# Reading a nanobody interface on a YCII-related protein from Acinetobacter

## The starting design and how it sits

The target is a YCII-related domain-containing protein from Acinetobacter, and the binder is a nanobody. The structures here are computer models, and each outcome is a predicted shift in binding that nobody has measured. Residues are numbered sequentially along each chain.

Target sequence: MYIIQLQYQKPLEEVDVYLRDHVKWLKQQFECGHFIAAGRKDPVTGGVLFAKNMPLAELEEILKLDPFQAVAQYDITKLDVGLTHADFENLKGI

Starting nanobody: EVQLVESGGGLVQAGGSLGLSCSASGLVFILYSMGWYRQAPGKQREFVARIKWTGEINYADTVKGRFTISRDNAKNTVYLQMNSLKPEDTAVYYCSSLLGVDEEYWGQGTLVTVSS

Here is the predicted structure of the unmutated complex.
Amino acid sequence: MYIIQLQYQKPLEEVDVYLRDHVKWLKQQFECGHFIAAGRKDPVTGGVLFAKNMPLAELEEILKLDPFQAVAQYDITKLDVGLTHADFENLKGI
Amino acid sequence: EVQLVESGGGLVQAGGSLGLSCSASGLVFILYSMGWYRQAPGKQREFVARIKWTGEINYADTVKGRFTISRDNAKNTVYLQMNSLKPEDTAVYYCSSLLGVDEEYWGQGTLVTVSS
């Protein structure tokens, strides 16, 4: 799977302007099955997205459509989950 | 579709306490700013409290130190703890949600009556 860290590069008031369109894009990615989970960082410096395994170029095209491109930088990490708690074994192989 | 459902309203004596909750569905809750407004009979709806998606909290001056807003993002729920209640706090309390600057939703309201 991929872990995508978003780091806000603009004041939160500017990020607010793009929130509606970002959420629309985010819902579309969940509906088509690209994303597993999404969360807001604490403290509020950005967000984290969890995507299913796919070609990196495909992921980059999906992220390019995110309206938050105007206010954030993206850091992509590929993660192979090797160890889980018994209740979370469905994280392996995705 | 977004739905906001308030609960916890009722009759309480002055000086008492009451906790309201609002369950939200059909939204990415952690990205919404959540709030409480109230409307007394024959009056305009007024702001009570807000907890922004950033965690920033704001209160109306009339409730500061008496009311506490909080949220539980795992339960998609916002709360209003109301202490030291006064007859002037009698109103229908509405849950609100805001995404960004312009996408706003409202609950049906819950009645709070404070008797003297």
């Amino acid at each position: 799977m991929y872990i995508i860290q978003l780091q806000y590069q603009k004041p939160l008031e500017e990020v607010d302007v793009y929130l509606r369109d970002h959420v629309k894009w985010l819902k579309q990615q969940f509906e088509c099955g690209h994303f597993i989970a999404a969360g807001r960082k604490d403290p509020v410096t950005g967000g984290v997205l969890f995507a299913k395994n796919m070609p990196l170029a495909e992921l980059e095209e999906i992220l390019k459509l995110d309206p938050f491109q105007a206010v954030a930088q993206y850091d992509i990490t590929k993660l192979d989950v090797g160890l889980t708690h018994a209740d979370f074994e469905n994280l392996k192989g995705i | 579709e977004v739905q906001l459902v308030e609960s916890g309203g009722g009759l309480v004596q002055a000086g008492g306490s009451l906790g309201l909750s609002c369950s939200a569905s059909g939204l990415v809750f952690i990205l919404y700013s959540m709030g409480w407004y109230r409307q007394a009979p024959g009056k305009q709806r007024e702001f009570v409290a807000r907890i922004k998606w950033t965690g920033e909290i704001n209160y109306a001056d009339t409730v500061k130190g008496r009311f506490t807003i909080s949220r539980d993002n795992a339960k998609n729920t916002v709360y209003l703890q109301m202490n030291s209640l006064k007859p002037e706090d009698t109103a229908v309390y509405y849950c609100s949600s805001l995404l960004g600057v312009d996408e706003e939703y409202w609950g049906q309201g819950t009645l709070v009556t404070v008797s003297s």

All three of the nanobody's variable loops meet the target, mostly along its helices and around strand residue R40. In CDR1, binder V28 and L31 rest against target V23, with L31 also touching target L19, while binder I30 lies over target G39 and R40. In CDR2, binder W53 is the broadest contact: it touches target Y8, V15, L19, R40 and V44, and hydrogen-bonds to target D16. Beside it, binder T54 meets target L12. In CDR3, binder L99 sits among target L19, R20 and V23, binder D102 forms a salt bridge with target R20, and binder E103 lies against the same arginine.

This design is the first incumbent. Each variant below is compared with the incumbent of its moment, and replaces it only if it is predicted to bind better.

## CDR1 and CDR3 over the helix

Problem: What happens when three contact residues become small and polar together, V28T in CDR1 with L99N + D102S in CDR3?

Solution: The variant is expected to be a much weaker binder, and the starting design stays the incumbent. V28 and L99 had covered target V23, and D102 had paired with target R20. With the changes, the model no longer places these three residues reliably. A likely reason is the loss of greasy surface and of a negative charge facing an arginine, though the three changes cannot be separated.

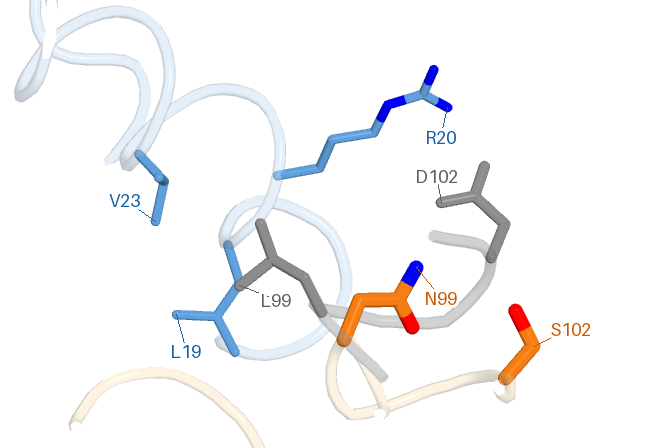
Close-up of L99N and D102S laid onto the earlier design's pose, with the old side chains gray, the new ones orange, and target L19, R20 and V23 blue. The close-ups each come from a single predicted structure, whose polar contacts are dashed; some don't hold up in repeat predictions, and the text doesn't count them.

Problem: Does an aromatic ring suit CDR1 position 30, as in I30F?

Solution: This change is favored by the calculation, and the variant becomes the incumbent. Both the old isoleucine and the new phenylalanine lie over target G39 and R40, so the list of contacts does not explain the gain. The extra size of the ring may help, but that is only a guess.

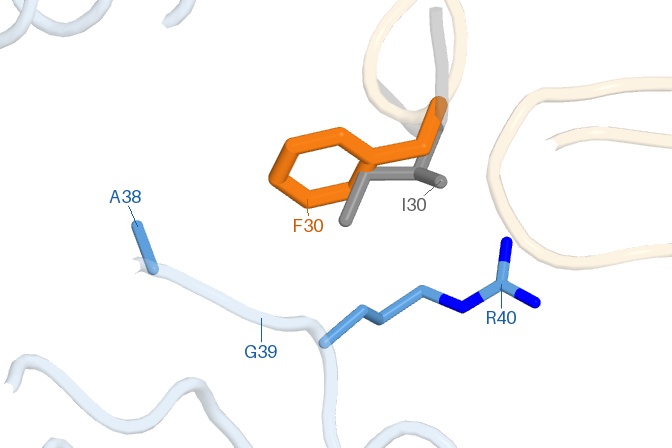
Close-up of I30F beside target A38, G39 and R40.

Problem: Can the incumbent take three modest swaps at once, F30Y + L31I in CDR1 and T54S in CDR2?

Solution: Predicted affinity is much lower, so the incumbent stays. Y30 keeps target G39 and R40, adds A38, and its backbone hydrogen-bonds to R40. I31 still touches target L19 and V23, and binder W53 now also lies against target D16. The visible loss is at position 54, where threonine's contact with target L12 fades to a marginal one with serine. Serine's smaller size may contribute, but this variant alone cannot assign the blame.

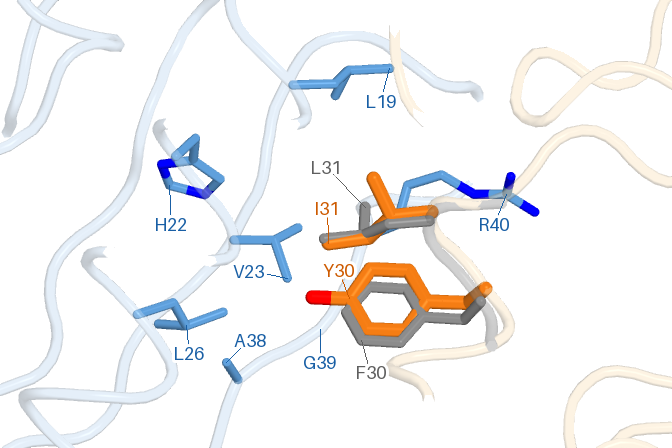
Close-up of F30Y and L31I near target L19, H22, V23, L26, A38, G39 and R40.

Problem: What does F30Y do alone?

Solution: Predicted binding is essentially unchanged, and the incumbent is kept. Y30 holds target G39 and R40 as F30 did, and reaches A38 as well. The added hydroxyl seems neither to help nor to hurt, so this change by itself probably does not account for the previous drop.

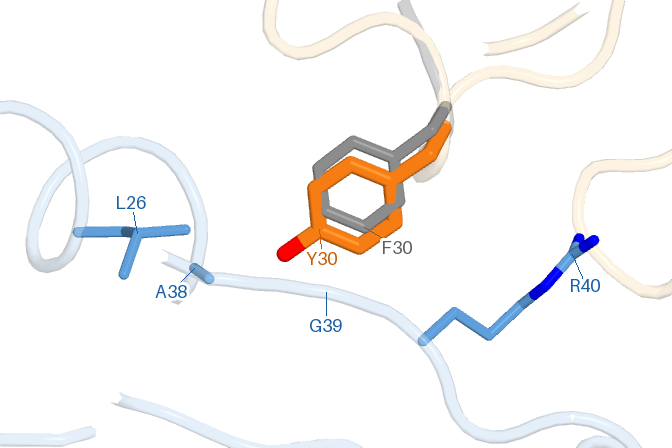
Close-up of F30Y with target L26, A38, G39 and R40.

Problem: And L31I alone, which swaps one greasy side chain for another of the same size?

Solution: The variant is expected to be a weaker binder, and the incumbent holds. Leucine and isoleucine both touch target L19 and V23, so the contacts do not show why. The two differ only in where they branch, which suggests that shape matters here as well as greasiness.

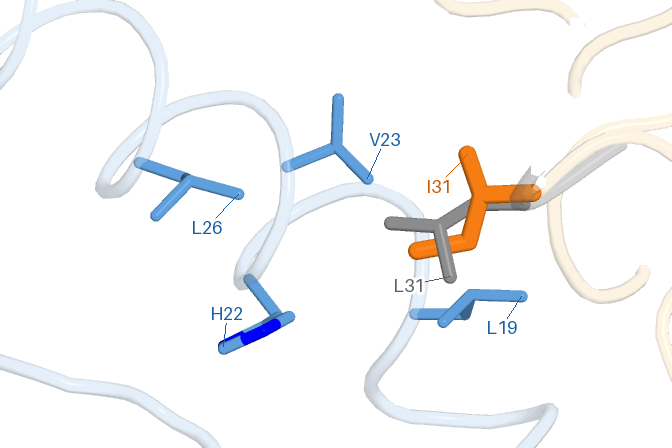
Close-up of L31I with target L19, H22, V23 and L26.

Problem: Can larger aromatics on either side make up for a small residue between them, as in F30W + L31S + L99F?

Solution: This combination is strongly disfavored by the calculation, and the incumbent remains. W30 leaves target G39 and R40 for target L26. S31 has only a faint hold on target L19 and V23, while F99 keeps all of L99's partners. Binder W53 gains target D16 but loses V44. Serine is small and polar where leucine had met greasy residues, a plausible part of the loss, but the changes are not tested apart.

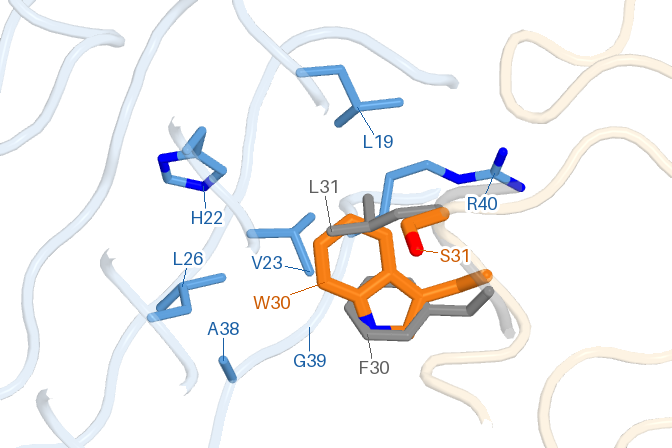
Close-up of F30W and L31S among target L19, H22, V23, L26, A38, G39 and R40.

## The CDR3 glycine and the CDR2 tryptophans

Problem: Binder G100 has no side chain. Does filling that space with G100F add useful contact?

Solution: Predicted affinity is much lower, and the incumbent stays. The glycine had only grazed target D16 and L19, whereas F100 presses against target D16 and V17. Yet binder W53 loses its contacts with target R40 and V44. The likely reading is that the bulky ring gains local contact at the expense of its neighbors.

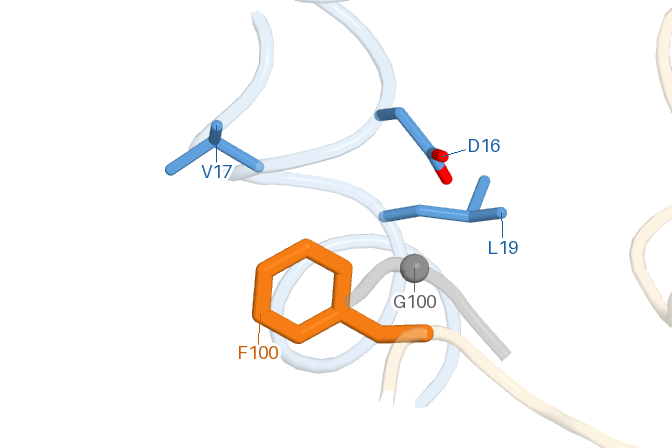
Close-up of G100F with target D16, V17 and L19.

Problem: What if large aromatics enter CDR1 and CDR2 while a charge flips in CDR3, through V28F + T54W + E104R?

Solution: The variant is expected to be a stronger binder and becomes the incumbent. W54 touches target L12, E13, D16 and V44, where T54 met only L12. F28 contacts target L26 and K27, where V28 had met V23 and K27, and binder W53 now also lies against D16. Binder E56 ends up near target E13, a pairing of like charges that is unlikely to help. Residue 104 has no steady target contact before or after. The broader reach of W54 is an attractive explanation, but the changes arrive together.

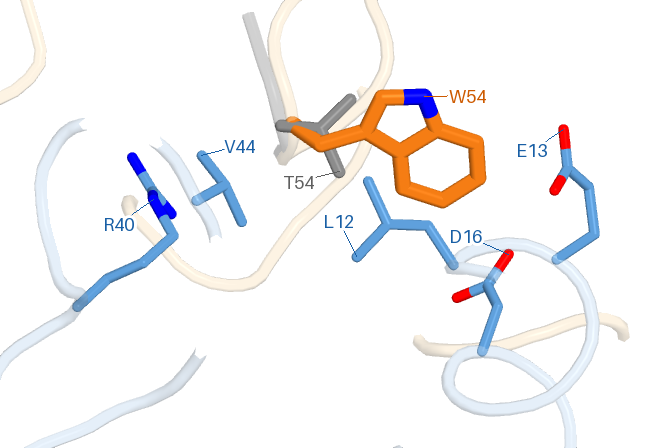
Close-up of T54W with target L12, E13, D16, R40 and V44.

Problem: Must CDR3 position 102 carry a charge, or will D102Q do?

Solution: Predicted binding is about the same, so the incumbent is kept. The salt bridge between D102 and target R20 disappears. In its place, the Q102 side chain hydrogen-bonds to the backbone of target V17 and rests against R20. The new polar contacts probably offset the lost charge pair.

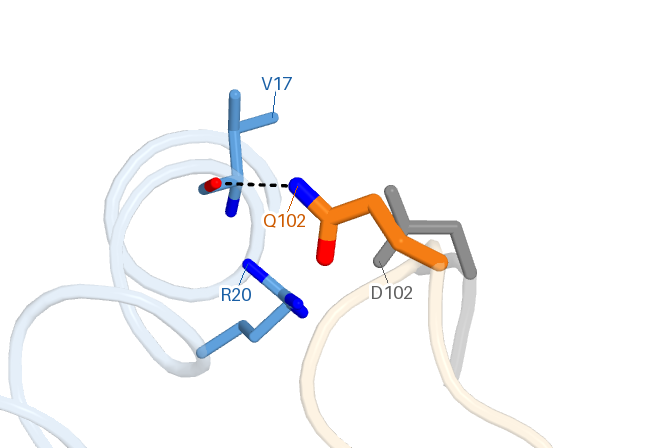
Close-up of D102Q with target V17 and R20.

Problem: If phenylalanine is large for position 100, is the smallest step up, G100A, any different?

Solution: This change is strongly disfavored, and the incumbent stays. A100 grazes the same target residues as G100, namely D16, L19 and R20. The losses are next door: binder V101 comes away from target D16 and V17, and binder E103 from R20. Even one added methyl group seems to disturb this stretch of CDR3.

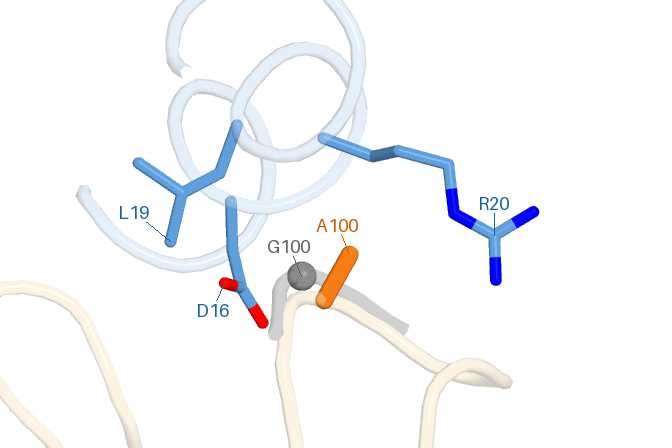
Close-up of G100A with target D16, L19 and R20.

## CDR1 and CDR3 revisited

Problem: With the new incumbent's larger aromatics in place, can position 30 return to isoleucine while 102 changes too, as in F30I + D102Q?

Solution: Predicted affinity barely moves, and the incumbent is retained. I30 keeps its backbone hydrogen bond to target R40 but loses the side-chain contacts with G39 and R40, and binder F28 loses K27. Q102 again trades the salt bridge for the V17 backbone and contact with R20. In this context, the ring at position 30 does not appear essential.

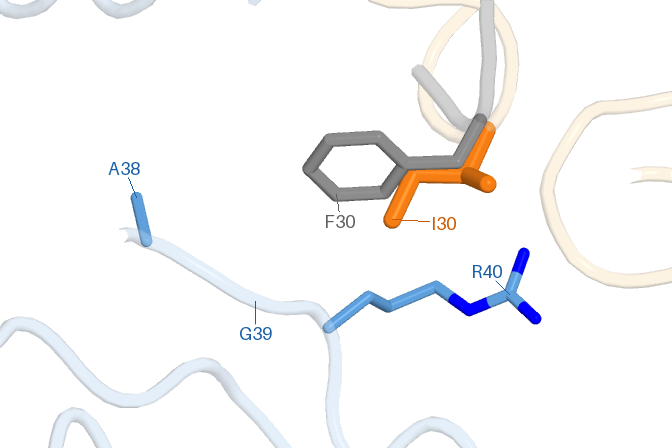
Close-up of F30I with target A38, G39 and R40.

Problem: How much rests on a single small greasy residue in CDR3, tested by V101S?

Solution: The variant is predicted to bind less well, so the incumbent holds. V101 had touched target D16 and V17; S101 keeps no steady contact with the target. Serine is smaller and more polar, a poorer match for target V17.

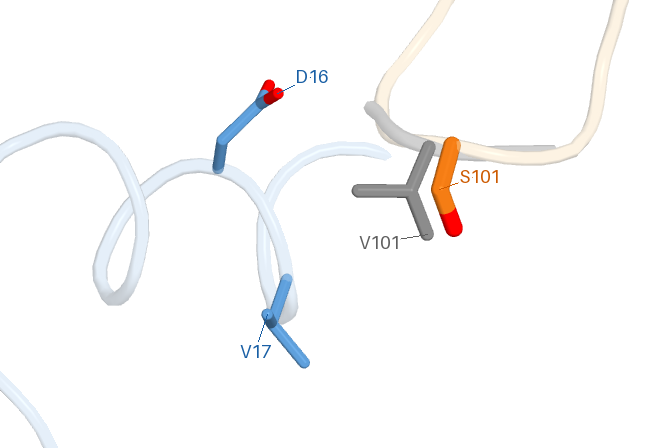
Close-up of V101S with target D16 and V17.

Problem: Does a polar residue at 30 work alongside a greasy one at 100, in F30S + G100L?

Solution: Predicted binding is greatly reduced, and the incumbent remains. S30 keeps only the backbone hydrogen bond to target R40. L100 finds no steady contact, binder L99 loses R20, F28 loses L26, and W53 loses its backbone hydrogen bond to R40. Binder L31 gains contacts with R40, evidently not enough to compensate. The pair cannot be split, but a side chain at position 100 again accompanies a large drop.

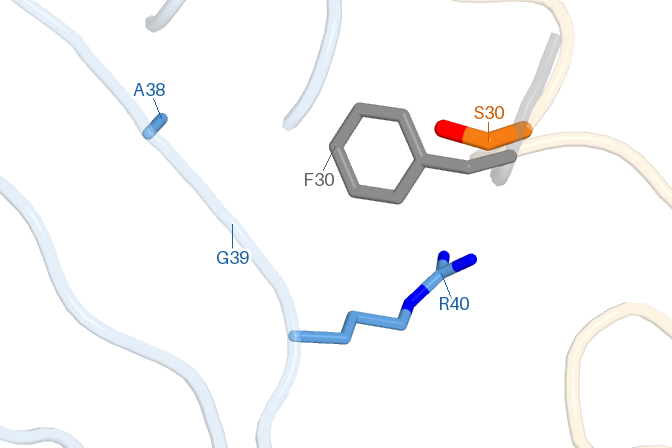
Close-up of F30S with target A38, G39 and R40.

Problem: What about keeping the character of both sites while altering their size, with F30L + D102E?

Solution: The calculation sees no real difference, and the incumbent stays. L30 retains the backbone hydrogen bond to target R40, though not the side-chain contacts, while L31 now touches R40. E102 preserves the salt bridge with target R20 and also lies against it, whereas W53 loses D16. Keeping the negative charge probably keeps the partnership with R20.

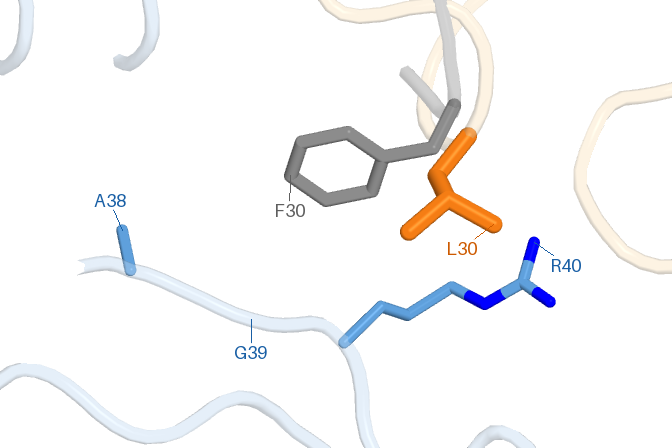
Close-up of F30L with target A38, G39 and R40.

Problem: Could a long, positively charged side chain succeed at position 100, in F28L + G100R?

Solution: The variant is expected to be a far weaker binder, and the incumbent is unchanged. R100 hydrogen-bonds to the backbone of target V17 and lies against R20, an arginine beside an arginine. Meanwhile V101 loses target D16 and V17, and E103 loses R20. In CDR1, L28 keeps K27 but not L26. Like charges may add to the cost, though F28L could also contribute.

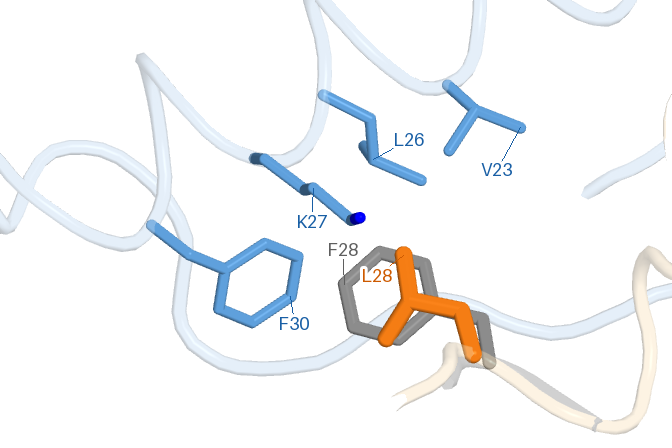
Close-up of F28L with target V23, L26, K27 and F30.

## The CDR2 tip and the edge of CDR1

Problem: Will a smaller aromatic serve at position 54, when W54F is joined by L31I?

Solution: Predicted affinity is lower, and the incumbent stays. F54 holds target L12 and V44 but gives up E13 and D16. I31 touches both L19 and V23, where L31 had met only V23, so contacts at that site do not explain the loss. Phenylalanine's smaller surface is a reasonable suspect, but L31I was also unfavorable alone.

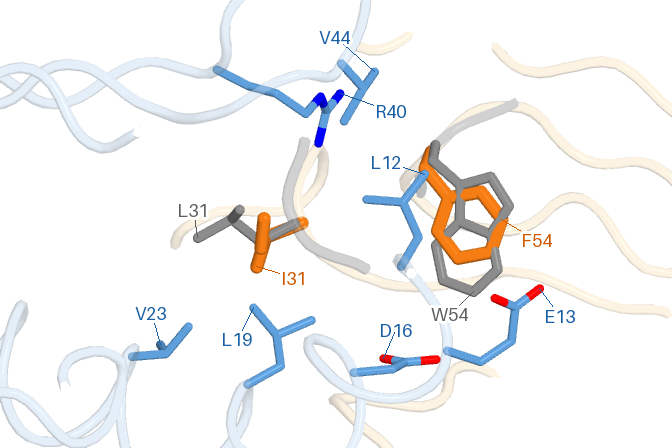
Close-up of W54F and L31I with target L12, E13, D16, L19, V23, R40 and V44.

Problem: Can removing a large ring that does not touch the target matter, as in F29A + D102Q?

Solution: The calculation favors this variant, which becomes the incumbent. Position 29 has no steady target contact before or after. Q102 makes its familiar exchange, swapping the salt bridge for the V17 backbone and contact with R20. F30 loses its contact with R40, and W53 loses its backbone hydrogen bond there. Since D102Q alone made no clear difference, F29A or the pairing may be responsible, but the contacts do not explain how.

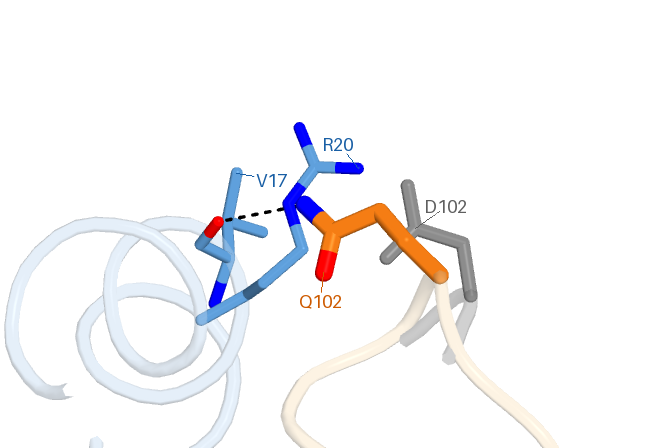
Close-up of D102Q with target V17 and R20.

Problem: Is the tryptophan at position 54 still needed in this background, or will W54T do?

Solution: Predicted binding falls sharply, and the incumbent is kept. T54 touches only target L12, losing E13, D16 and V44. W53 regains its backbone hydrogen bond to R40, and E56 is no longer close to E13, yet neither offsets the loss. The broad aromatic surface of tryptophan is the likely asset.

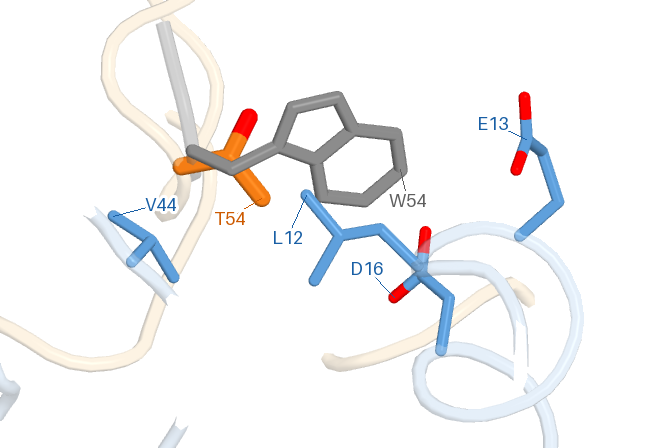
Close-up of W54T with target L12, E13, D16 and V44.

## The final design

The last incumbent is the overall best, and is predicted to be a far stronger binder than the start. It carries V28F + F29A + I30F + T54W + D102Q + E104R.

Final nanobody: EVQLVESGGGLVQAGGSLGLSCSASGLFAFLYSMGWYRQAPGKQREFVARIKWWGEINYADTVKGRFTISRDNAKNTVYLQMNSLKPEDTAVYYCSSLLGVQERYWGQGTLVTVSS

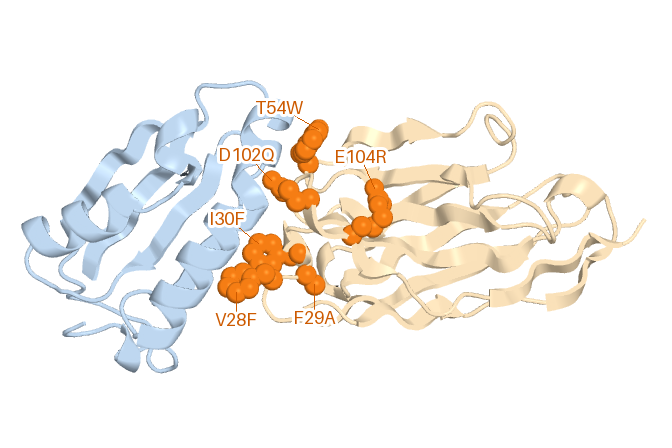
The whole final complex, with the target pale blue, the binder pale orange, and the side chains that differ from the start shown as orange spheres.

## What this target wants from a binder

The predictions favor a broad aromatic surface from CDR2. Binder W53 spans target Y8, V15, D16, L19, R40 and V44, though it was never changed. W54 adds L12 and E13, and returning it to threonine is costly on its own.

In CDR3, they favor leaving G100 bare: alanine and phenylalanine each cause a large loss alone, and leucine and arginine fail in company. Beside it, V101 should stay greasy to meet target V17. Position 102 needs a partner for target R20, and aspartate or glutamine serves about equally; glutamate also looks acceptable, though it was tried only with F30L. L99 looks well placed among L19, R20 and V23, but was never tested alone.

In CDR1, leucine is preferred over isoleucine at position 31. Position 30 is more forgiving: phenylalanine improved on isoleucine early, yet tyrosine, and later isoleucine or leucine in combination, cost little. F28 belongs to a successful combination, so its own value is unproven, as is that of F29A.

What to avoid is any side chain at position 100, and small polar residues where the target offers greasy ones. Binder E56, close to target E13, is an untested spot where removing the like charge might help.